Biochemist: A lone tyrosine is the only aromatic residue in this site on a histidine kinase from Verrucomicrobiota. The binder is an antibody Fv.

Target: MKVSVSQLLAEKKPQIFSIHAQASVMEAVKEMNERRIGSLLIIDDGKLVGIFTERDVLCRVVVLGISAESTTVGEVMSKNIDTFHPDVTIDSAMAHMTETRHRHVPVVEGDEILGLVSIGDITRYLSRNAENEARNLLNYFTGTYHDS

Starting design: VH: DVQLQESGPSLVKPSQTLSLTCSVTGDSLTNDDWSWIRKFPGNRLEYMGFVSIQGITVYNPSLKSRISITRDTSKNQYYLDLNSVTTEDTATYYCANYGLEYWGQGTLVTVSA VL: DIVLTQSPATLSVTPGNSVSLSCRASQSVGDLLHWYQQKSHESPRLLIKYADELESGIPSRFSGSGSGTDFTLSINSVETEDFGMYFCQQPDVRRNTFGGGTKLEIK

Folding the sequences together gives this model.
Amino acid sequence: MKVSVSQLLAEKKPQIFSIHAQASVMEAVKEMNERRIGSLLIIDDGKLVGIFTERDVLCRVVVLGISAESTTVGEVMSKNIDTFHPDVTIDSAMAHMTETRHRHVPVVEGDEILGLVSIGDITRYLSRNAENEARNLLNYFTGTYHDS
Amino acid sequence: DVQLQESGPSLVKPSQTLSLTCSVTGDSLTNDDWSWIRKFPGNRLEYMGFVSIQGITVYNPSLKSRISITRDTSKNQYYLDLNSVTTEDTATYYCANYGLEYWGQGTLVTVSA
Amino acid sequence: DIVLTQSPATLSVTPGNSVSLSCRASQSVGDLLHWYQQKSHESPRLLIKYADELESGIPSRFSGSGSGTDFTLSINSVETEDFGMYFCQQPDVRRNTFGGGTKLEIK
Repeated sequence: MKVSVSQLLAEKKPQIFSIHAQASVMEAVKEMNERRIGSLLIIDDGKLVGIFTERDVLCRVVVLGISAESTTVGEVMSKNIDTFHPDVTIDSAMAHMTETRHRHVPVVEGDEILGLVSIGDITRYLSRNAENEARNLLNYFTGTYHDS
Repeated sequence: DVQLQESGPSLVKPSQTLSLTCSVTGDSLTNDDWSWIRKFPGNRLEYMGFVSIQGITVYNPSLKSRISITRDTSKNQYYLDLNSVTTEDTATYYCANYGLEYWGQGTLVTVSA
Repeated sequence: DIVLTQSPATLSVTPGNSVSLSCRASQSVGDLLHWYQQKSHESPRLLIKYADELESGIPSRFSGSGSGTDFTLSINSVETEDFGMYFCQQPDVRRNTFGGGTKLEIK
């Protein structure tokens, strides 16, 4: 399948859960808890600068005994972010996301965030494409194509 | 009913900045992402870019050095700024939602000395 | 860039006859191709999404087909309100492009 993740993003409005780097760790934790998510993208002026995860809270805040209220997310966030280039094919993206067990991966090019791809997005496209191909083959064999 | 309306100058001099406003009614800017498209004389359409509620902008690479799309959710408006215009930027400019389901009426902008 | 080539540039038809408009992509777009109508002094109107999904409120005489690189918009029994411009679009987030258009006019 040669359809790229940047083409896939056109099917859906991107849903991005993010917070500013200057937000407190406590604000980020409350956001993650309310939305029932394990991570937030850190976006400054429209640019992806990091990711903040439950693991960061555990390993970089709680274990070290530092204040969640006075520490910013920018001070403790992960800067090594799993991302896709926009030209990555959806087949390659799905394989990568399955192997790494990442359910949501940002699509970025340089400093620009283009959107967020989910396993659900890829699955929905693949299901629609398979149904359309089956319908086209069925119409061909039943003769509706030439007798319209 | 979602309605979009472009406003701004109809005439801009070369080397100046073309600035347009899109006013959205019938829905909140926070419920969608918002695009600018233009149509040149001769009926060629060009997608210019969009801005998301999260501040993400994606621009046509051919315009990236000159374009800025911004928004003001308190006014339910979003904006196009195109810098350093030439006569080749003469076009009808449209605002639209991300999916291009709702379009403004369009506004003709002529770039002429 | 993905170039969309529409043909013919102009198509003259007598009302009541059927027509087909072509859009060809320079590389595969899967089913991610949309069709728009633009009448004189109006804004574009979305007709068909994803090659073959008719938008709500669009008459059933319009239909779309194709995948990959070759796409067709068909109008069965053209009516006088159908005359105008027709554009195809592939909606890649960074490289979103439109075809050059087909003008449908009365013969």

How should I read the comparisons?

Structural biologist: Every structure and outcome is a computed prediction, untested by experiment. Each design is compared with the working design, the best so far. Binder residues are marked heavy or light and numbered sequentially along each chain; unmarked residues are the target's.

Biochemist: What happens to affinity when light S28N + light Y50H is introduced?

Structural biologist: Predicted affinity rises. Light N28 gains a backbone hydrogen bond to Q7. Light H50 still lies against E11 and R128, but hydrogen-bonds to the side chain of E11, where tyrosine bonded to its backbone. Either mutation could be responsible, and both enter the working design.

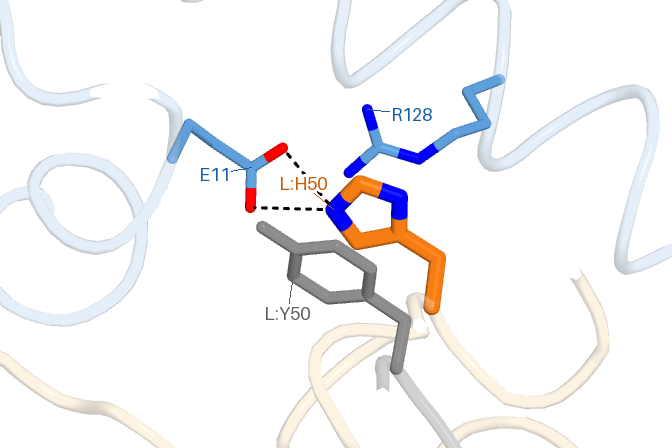
Light Y50H beside E11 and R128, with the old side chain gray, the new one orange and target residues blue. In every panel, a dashed line is a polar contact in that particular model; the discussion ignores those that don't recur across predictions.

Biochemist: Is binding lower or higher after light G30R + light D31L?

Structural biologist: Much lower, by prediction, with no reliable placement of the antibody. Leucine cannot keep light D31's salt bridge to R128, and arginine may crowd V3 and Y125, which light G30 only grazes. Neither is kept.

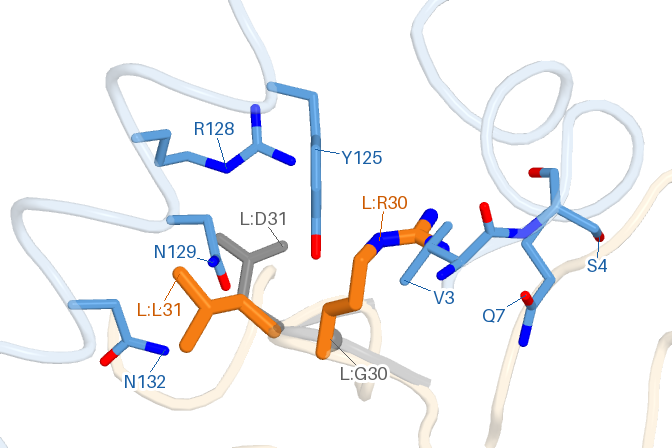
Light G30R + light D31L near V3, Y125 and R128.

Biochemist: Is the heavy F50Y + light D92Y variant a weaker or stronger partner?

Structural biologist: Far weaker, the model suggests, so it is dropped. Its pose is uncertain, but in the working design light D92 hydrogen-bonds to S6 and fits against Q7, where a ring may be too bulky. Heavy F50 has no consistent contact to lose.

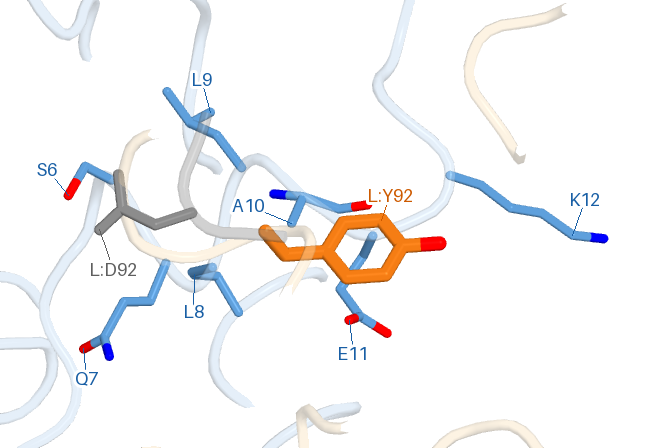
Light D92Y near S6 and Q7.

Biochemist: What's the effect of heavy F50Y + light D52P on binding?

Structural biologist: Neutral, as modelled, so the working design stands. Heavy Y50 brushes L114 and light P52 meets N132, while heavy I56 leaves I16. Since heavy F50Y is tolerated here, light D92Y probably caused the previous loss.

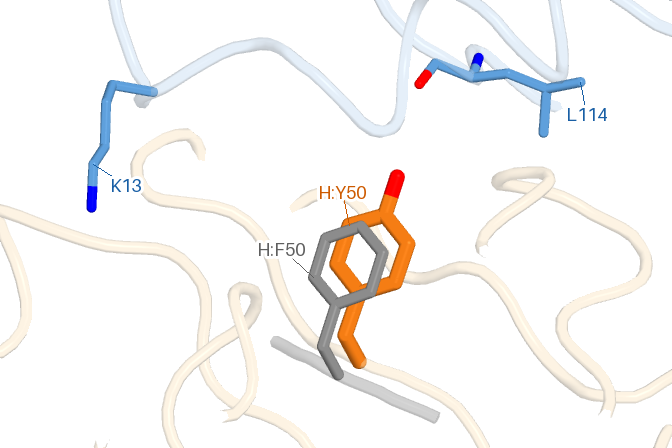
Heavy F50Y with K13 and L114.

Biochemist: What happens to affinity with heavy Y98E + light R95T?

Structural biologist: Computed affinity falls sharply, with no convincing complex, and both are discarded. Heavy Y98 hydrogen-bonds to the L9 backbone and rests on K13, a dual role glutamate probably cannot fill. Light R95 only skims S6 and D87, though its charge may matter too.

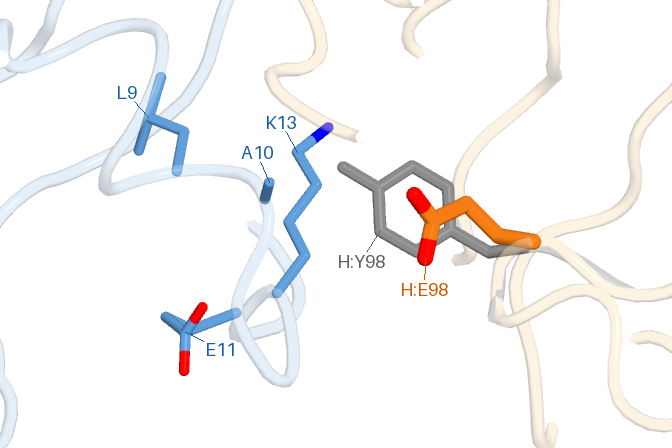
Heavy Y98E near L9 and K13.

Biochemist: Is binding lower or higher after light V29K + light P91K?

Structural biologist: Neither; the prediction is essentially the same. Light K29 gains a hydrogen bond to Q7, and light K91 touches A10 as proline does. Packing lost elsewhere against L114, R128 and E11 may offset the gain. The working design stays.

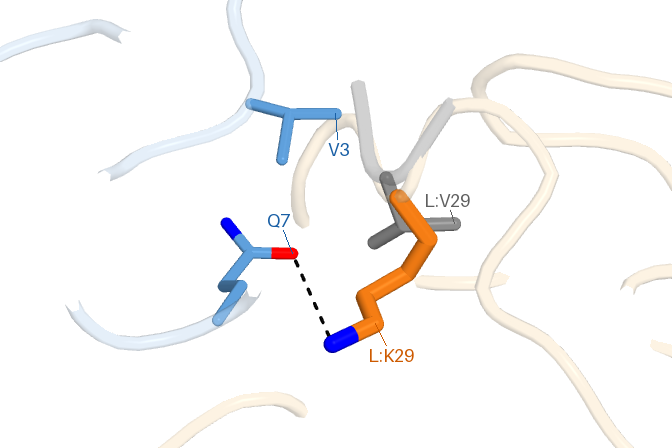
Light V29K with V3 and Q7.

Biochemist: Does light D52N + light V93G make a weaker or stronger partner?

Structural biologist: Much weaker in the prediction, with an unresolved pose, so neither stays. Light V93 pairs backbone to backbone with S6 and nestles against S6 and L9. Glycine removes that side chain and may loosen the loop. Light D52 has no steady contact here.

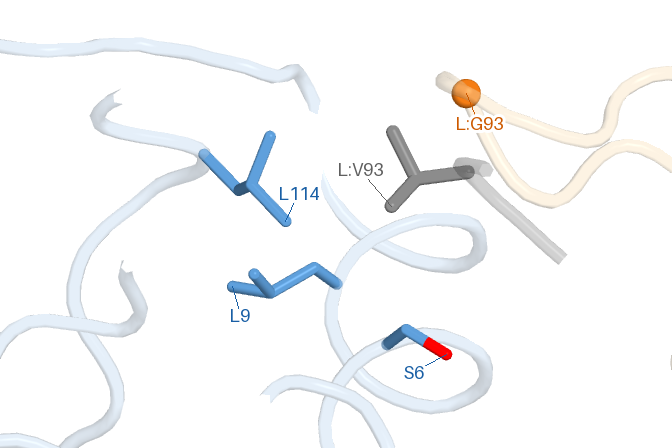
Light V93G with S6, L9 and L114.

Biochemist: What does heavy D32T + light P91L do to binding?

Structural biologist: Little, according to the model, and neither is adopted. Heavy T32 just reaches K13, and light L91 keeps the A10 contact. Light position 91 seems permissive, accepting proline, lysine or leucine.

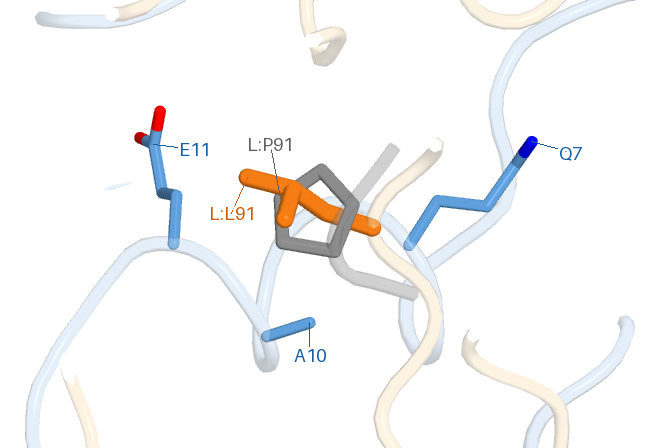
Light P91L with Q7, A10 and E11.

Biochemist: How does affinity respond to heavy T57G + light R94Y?

Structural biologist: It is predicted to fall steeply, leaving no dependable pose, so the pair is set aside. Tyrosine gives up light R94's salt bridges to D87 and E109. Heavy T57 makes no lasting contact, but glycine could make its loop too flexible.

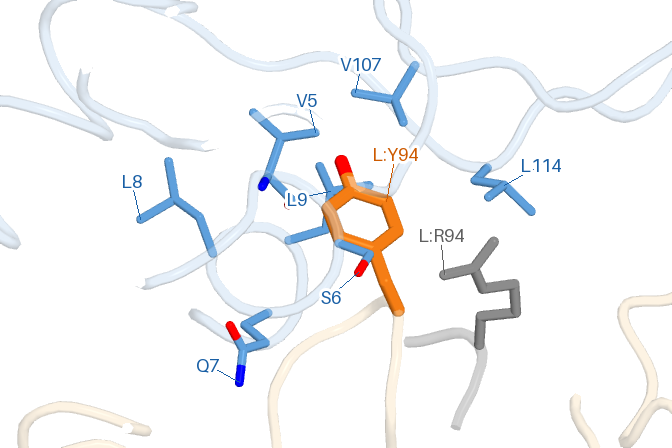
Light R94Y near S6, L9 and L114.

Biochemist: Is binding lower or higher after light N28E + light R94E?

Structural biologist: Far lower, as computed, and neither is retained. The geometry is unclear, but glutamate at light 94 would face the acidic D87 and E109, plausibly turning attraction into repulsion. Light N28's bond to Q7 may also suffer.

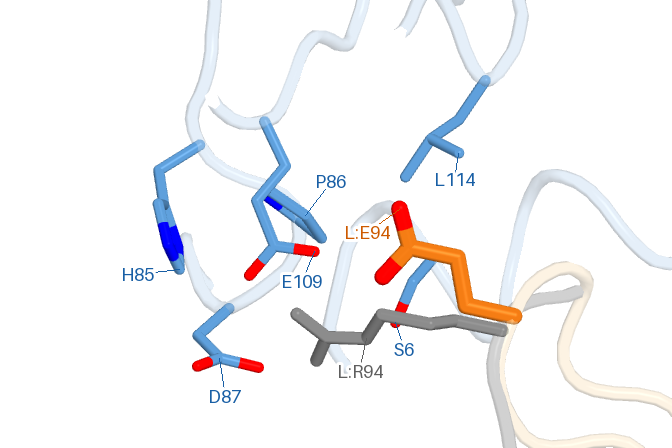
Light R94E near P86, D87 and E109.

Biochemist: Is heavy F50E + heavy Q54V a weaker or stronger partner?

Structural biologist: Much weaker, it appears from the model, which finds no trustworthy arrangement. Valine replaces a polar side chain lying on I16, while a charge in place of heavy F50 might disturb the antibody's own packing. Both are left behind.

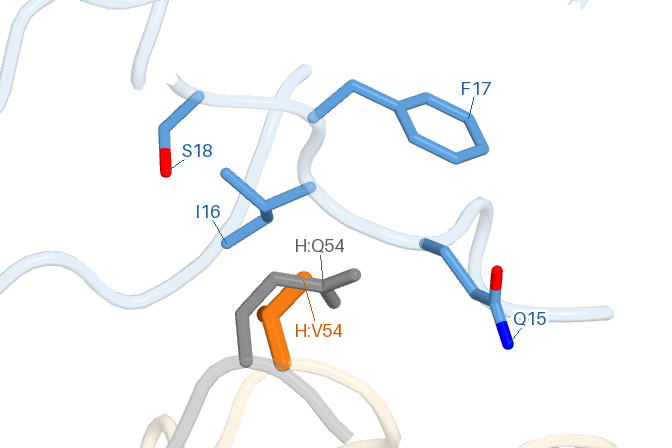
Heavy Q54V near I16 and S18.

Biochemist: What's the effect of heavy T57R + light R94Y?

Structural biologist: Positive for predicted binding, and both join the working design. Light Y94 keeps the P86 contact and trades the salt bridges for a hydrogen bond to E109 and packing against E109 and L114. Heavy R57 has no stable contact here. The same tyrosine fares badly alongside heavy T57G, so heavy position 57 matters, though the contacts don't show why.

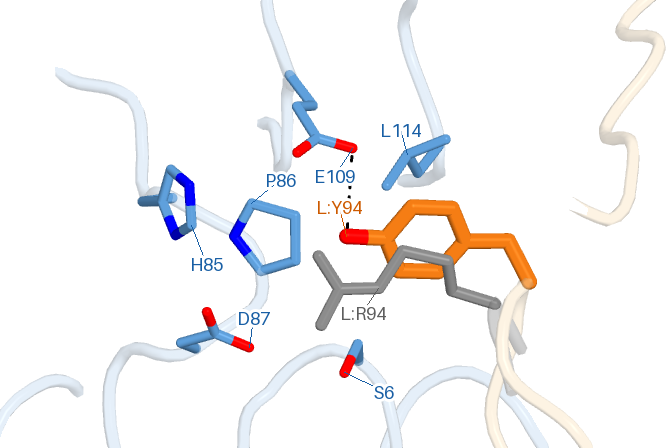
Light R94Y with P86, E109 and L114.

Biochemist: What happens to affinity with light N28Y + light G30K?

Structural biologist: Expected affinity drops a long way, with no clear docking, and both are rejected. Light N28 lightly touches M1, K2 and Q7, and light G30 skirts V3 and Y125. Larger side chains may not fit, and lysine adds positive charge near R128.

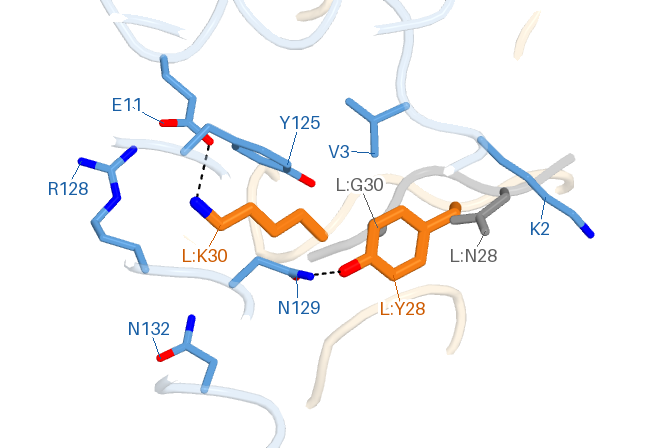
Light N28Y + light G30K with K2, V3, Y125 and R128.

Biochemist: Is binding lower or higher after heavy D33N + heavy G99L?

Structural biologist: Higher, in the prediction, and both are carried forward. Heavy L99 leans on K12, where glycine has no steady contact, perhaps covering the lysine's hydrocarbon stem. Heavy N33 sheds a charge and only grazes K13 and P14. Their contributions can't be separated.

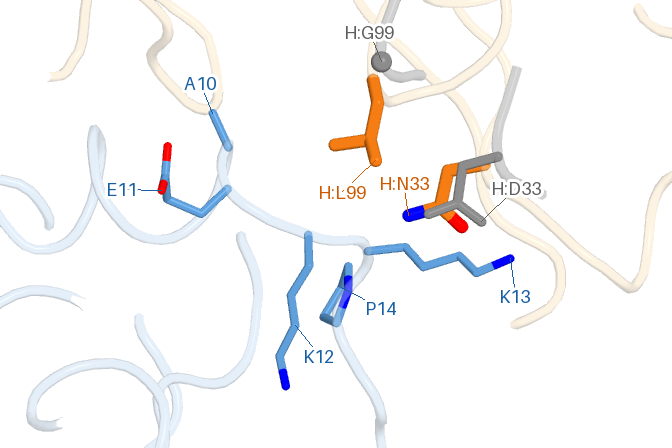
Heavy D33N + heavy G99L with K12, K13 and P14.

Biochemist: Does heavy Q54N + light E53Q give a weaker or stronger partner?

Structural biologist: Stronger, the model indicates, so both are kept. Heavy Q54 makes only glancing contacts, whereas the shorter asparagine sits against I16 and hydrogen-bonds to its backbone and to S18. Heavy I56 also gains I43. Light Q53 still hardly meets R128, so the heavy mutation is the likelier cause.

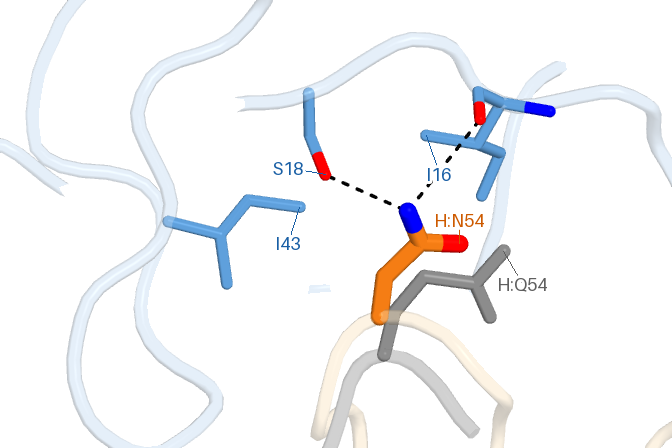
Heavy Q54N with I16, S18 and I43.

Biochemist: What's the effect of light G30K + light H50Y?

Structural biologist: Negative, and strongly so for predicted binding; the pose is doubtful and neither is taken up. Light H50's bond to E11 is removed, but the starting design accommodates tyrosine there. That points toward light K30 crowding V3 and Y125.

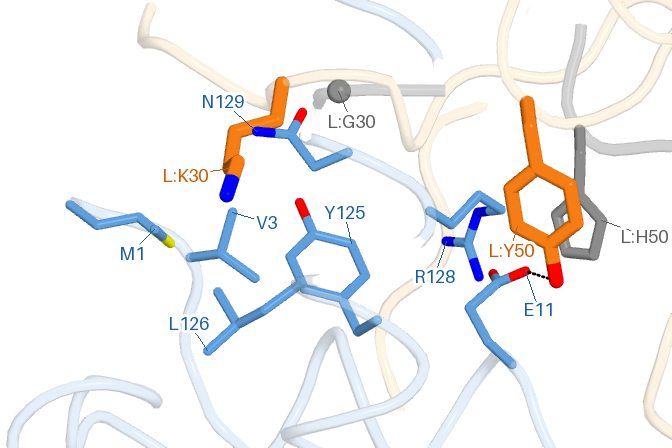
Light G30K + light H50Y near V3, E11, Y125 and R128.

Biochemist: What happens to affinity with heavy Y98I + light G30A?

Structural biologist: Modelled affinity falls greatly, so the working design is unchanged. Heavy I98 keeps K13 and P14 but loses the hydrogen bond to L9 and the packing against A10 and K12. A new salt bridge from heavy D32 to K13 apparently cannot compensate. Light A30 makes the same faint contacts as glycine, though it could strain the loop.

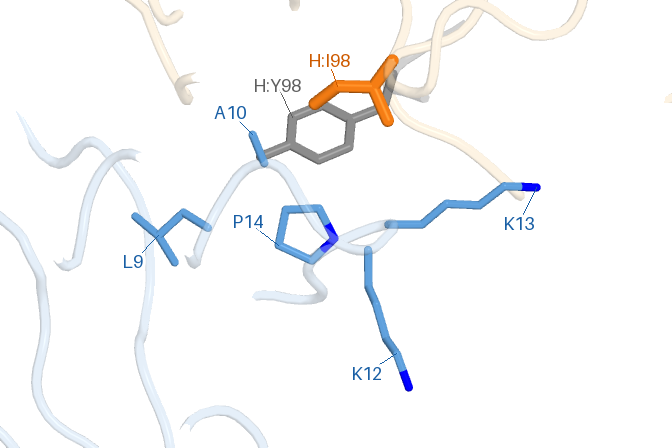
Heavy Y98I with L9, A10, K12, K13 and P14.

Biochemist: Which design comes out best overall?

Structural biologist: The one combining heavy D33N + Q54N + T57R + G99L with light S28N + Y50H + E53Q + R94Y. It is predicted to bind far better than the start, with a confidently modelled interface in which heavy R57 forms a salt bridge to D45.

Final design: VH: DVQLQESGPSLVKPSQTLSLTCSVTGDSLTNDNWSWIRKFPGNRLEYMGFVSINGIRVYNPSLKSRISITRDTSKNQYYLDLNSVTTEDTATYYCANYLLEYWGQGTLVTVSA VL: DIVLTQSPATLSVTPGNSVSLSCRASQNVGDLLHWYQQKSHESPRLLIKHADQLESGIPSRFSGSGSGTDFTLSINSVETEDFGMYFCQQPDVYRNTFGGGTKLEIK

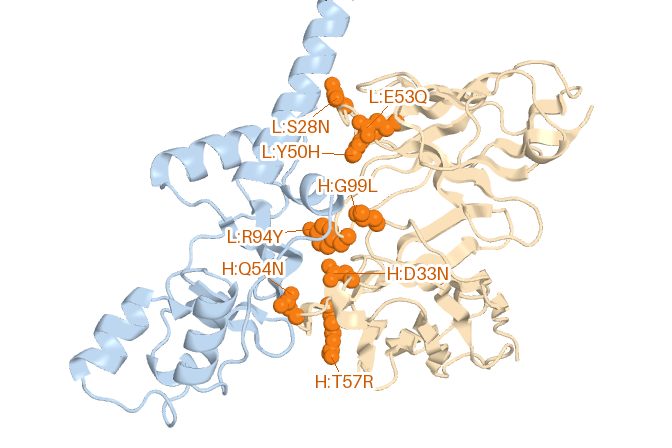
The final complex, with the target pale blue, the binder pale orange and side chains that differ from the start as orange spheres.

Biochemist: So what does this target want from a binder?

Structural biologist: The predictions favor a close grip on the stretch from S6 to S18. That means aspartate at light 92 and valine at light 93 against S6, histidine at light 50 for E11, tyrosine at heavy 98 reaching the L9 backbone, leucine at heavy 99 on K12, and a short amide at heavy 54 for I16 and S18. Around these, they favor an acid at light 31 facing R128, and tyrosine at light 94 paired with arginine at heavy 57.

They disfavor replacing light G30, especially with a long basic side chain, as well as an acid at light 94, a ring at light 92, and glycine at light 93 or heavy 57. Because the mutations come in pairs, these preferences for single positions remain inferences.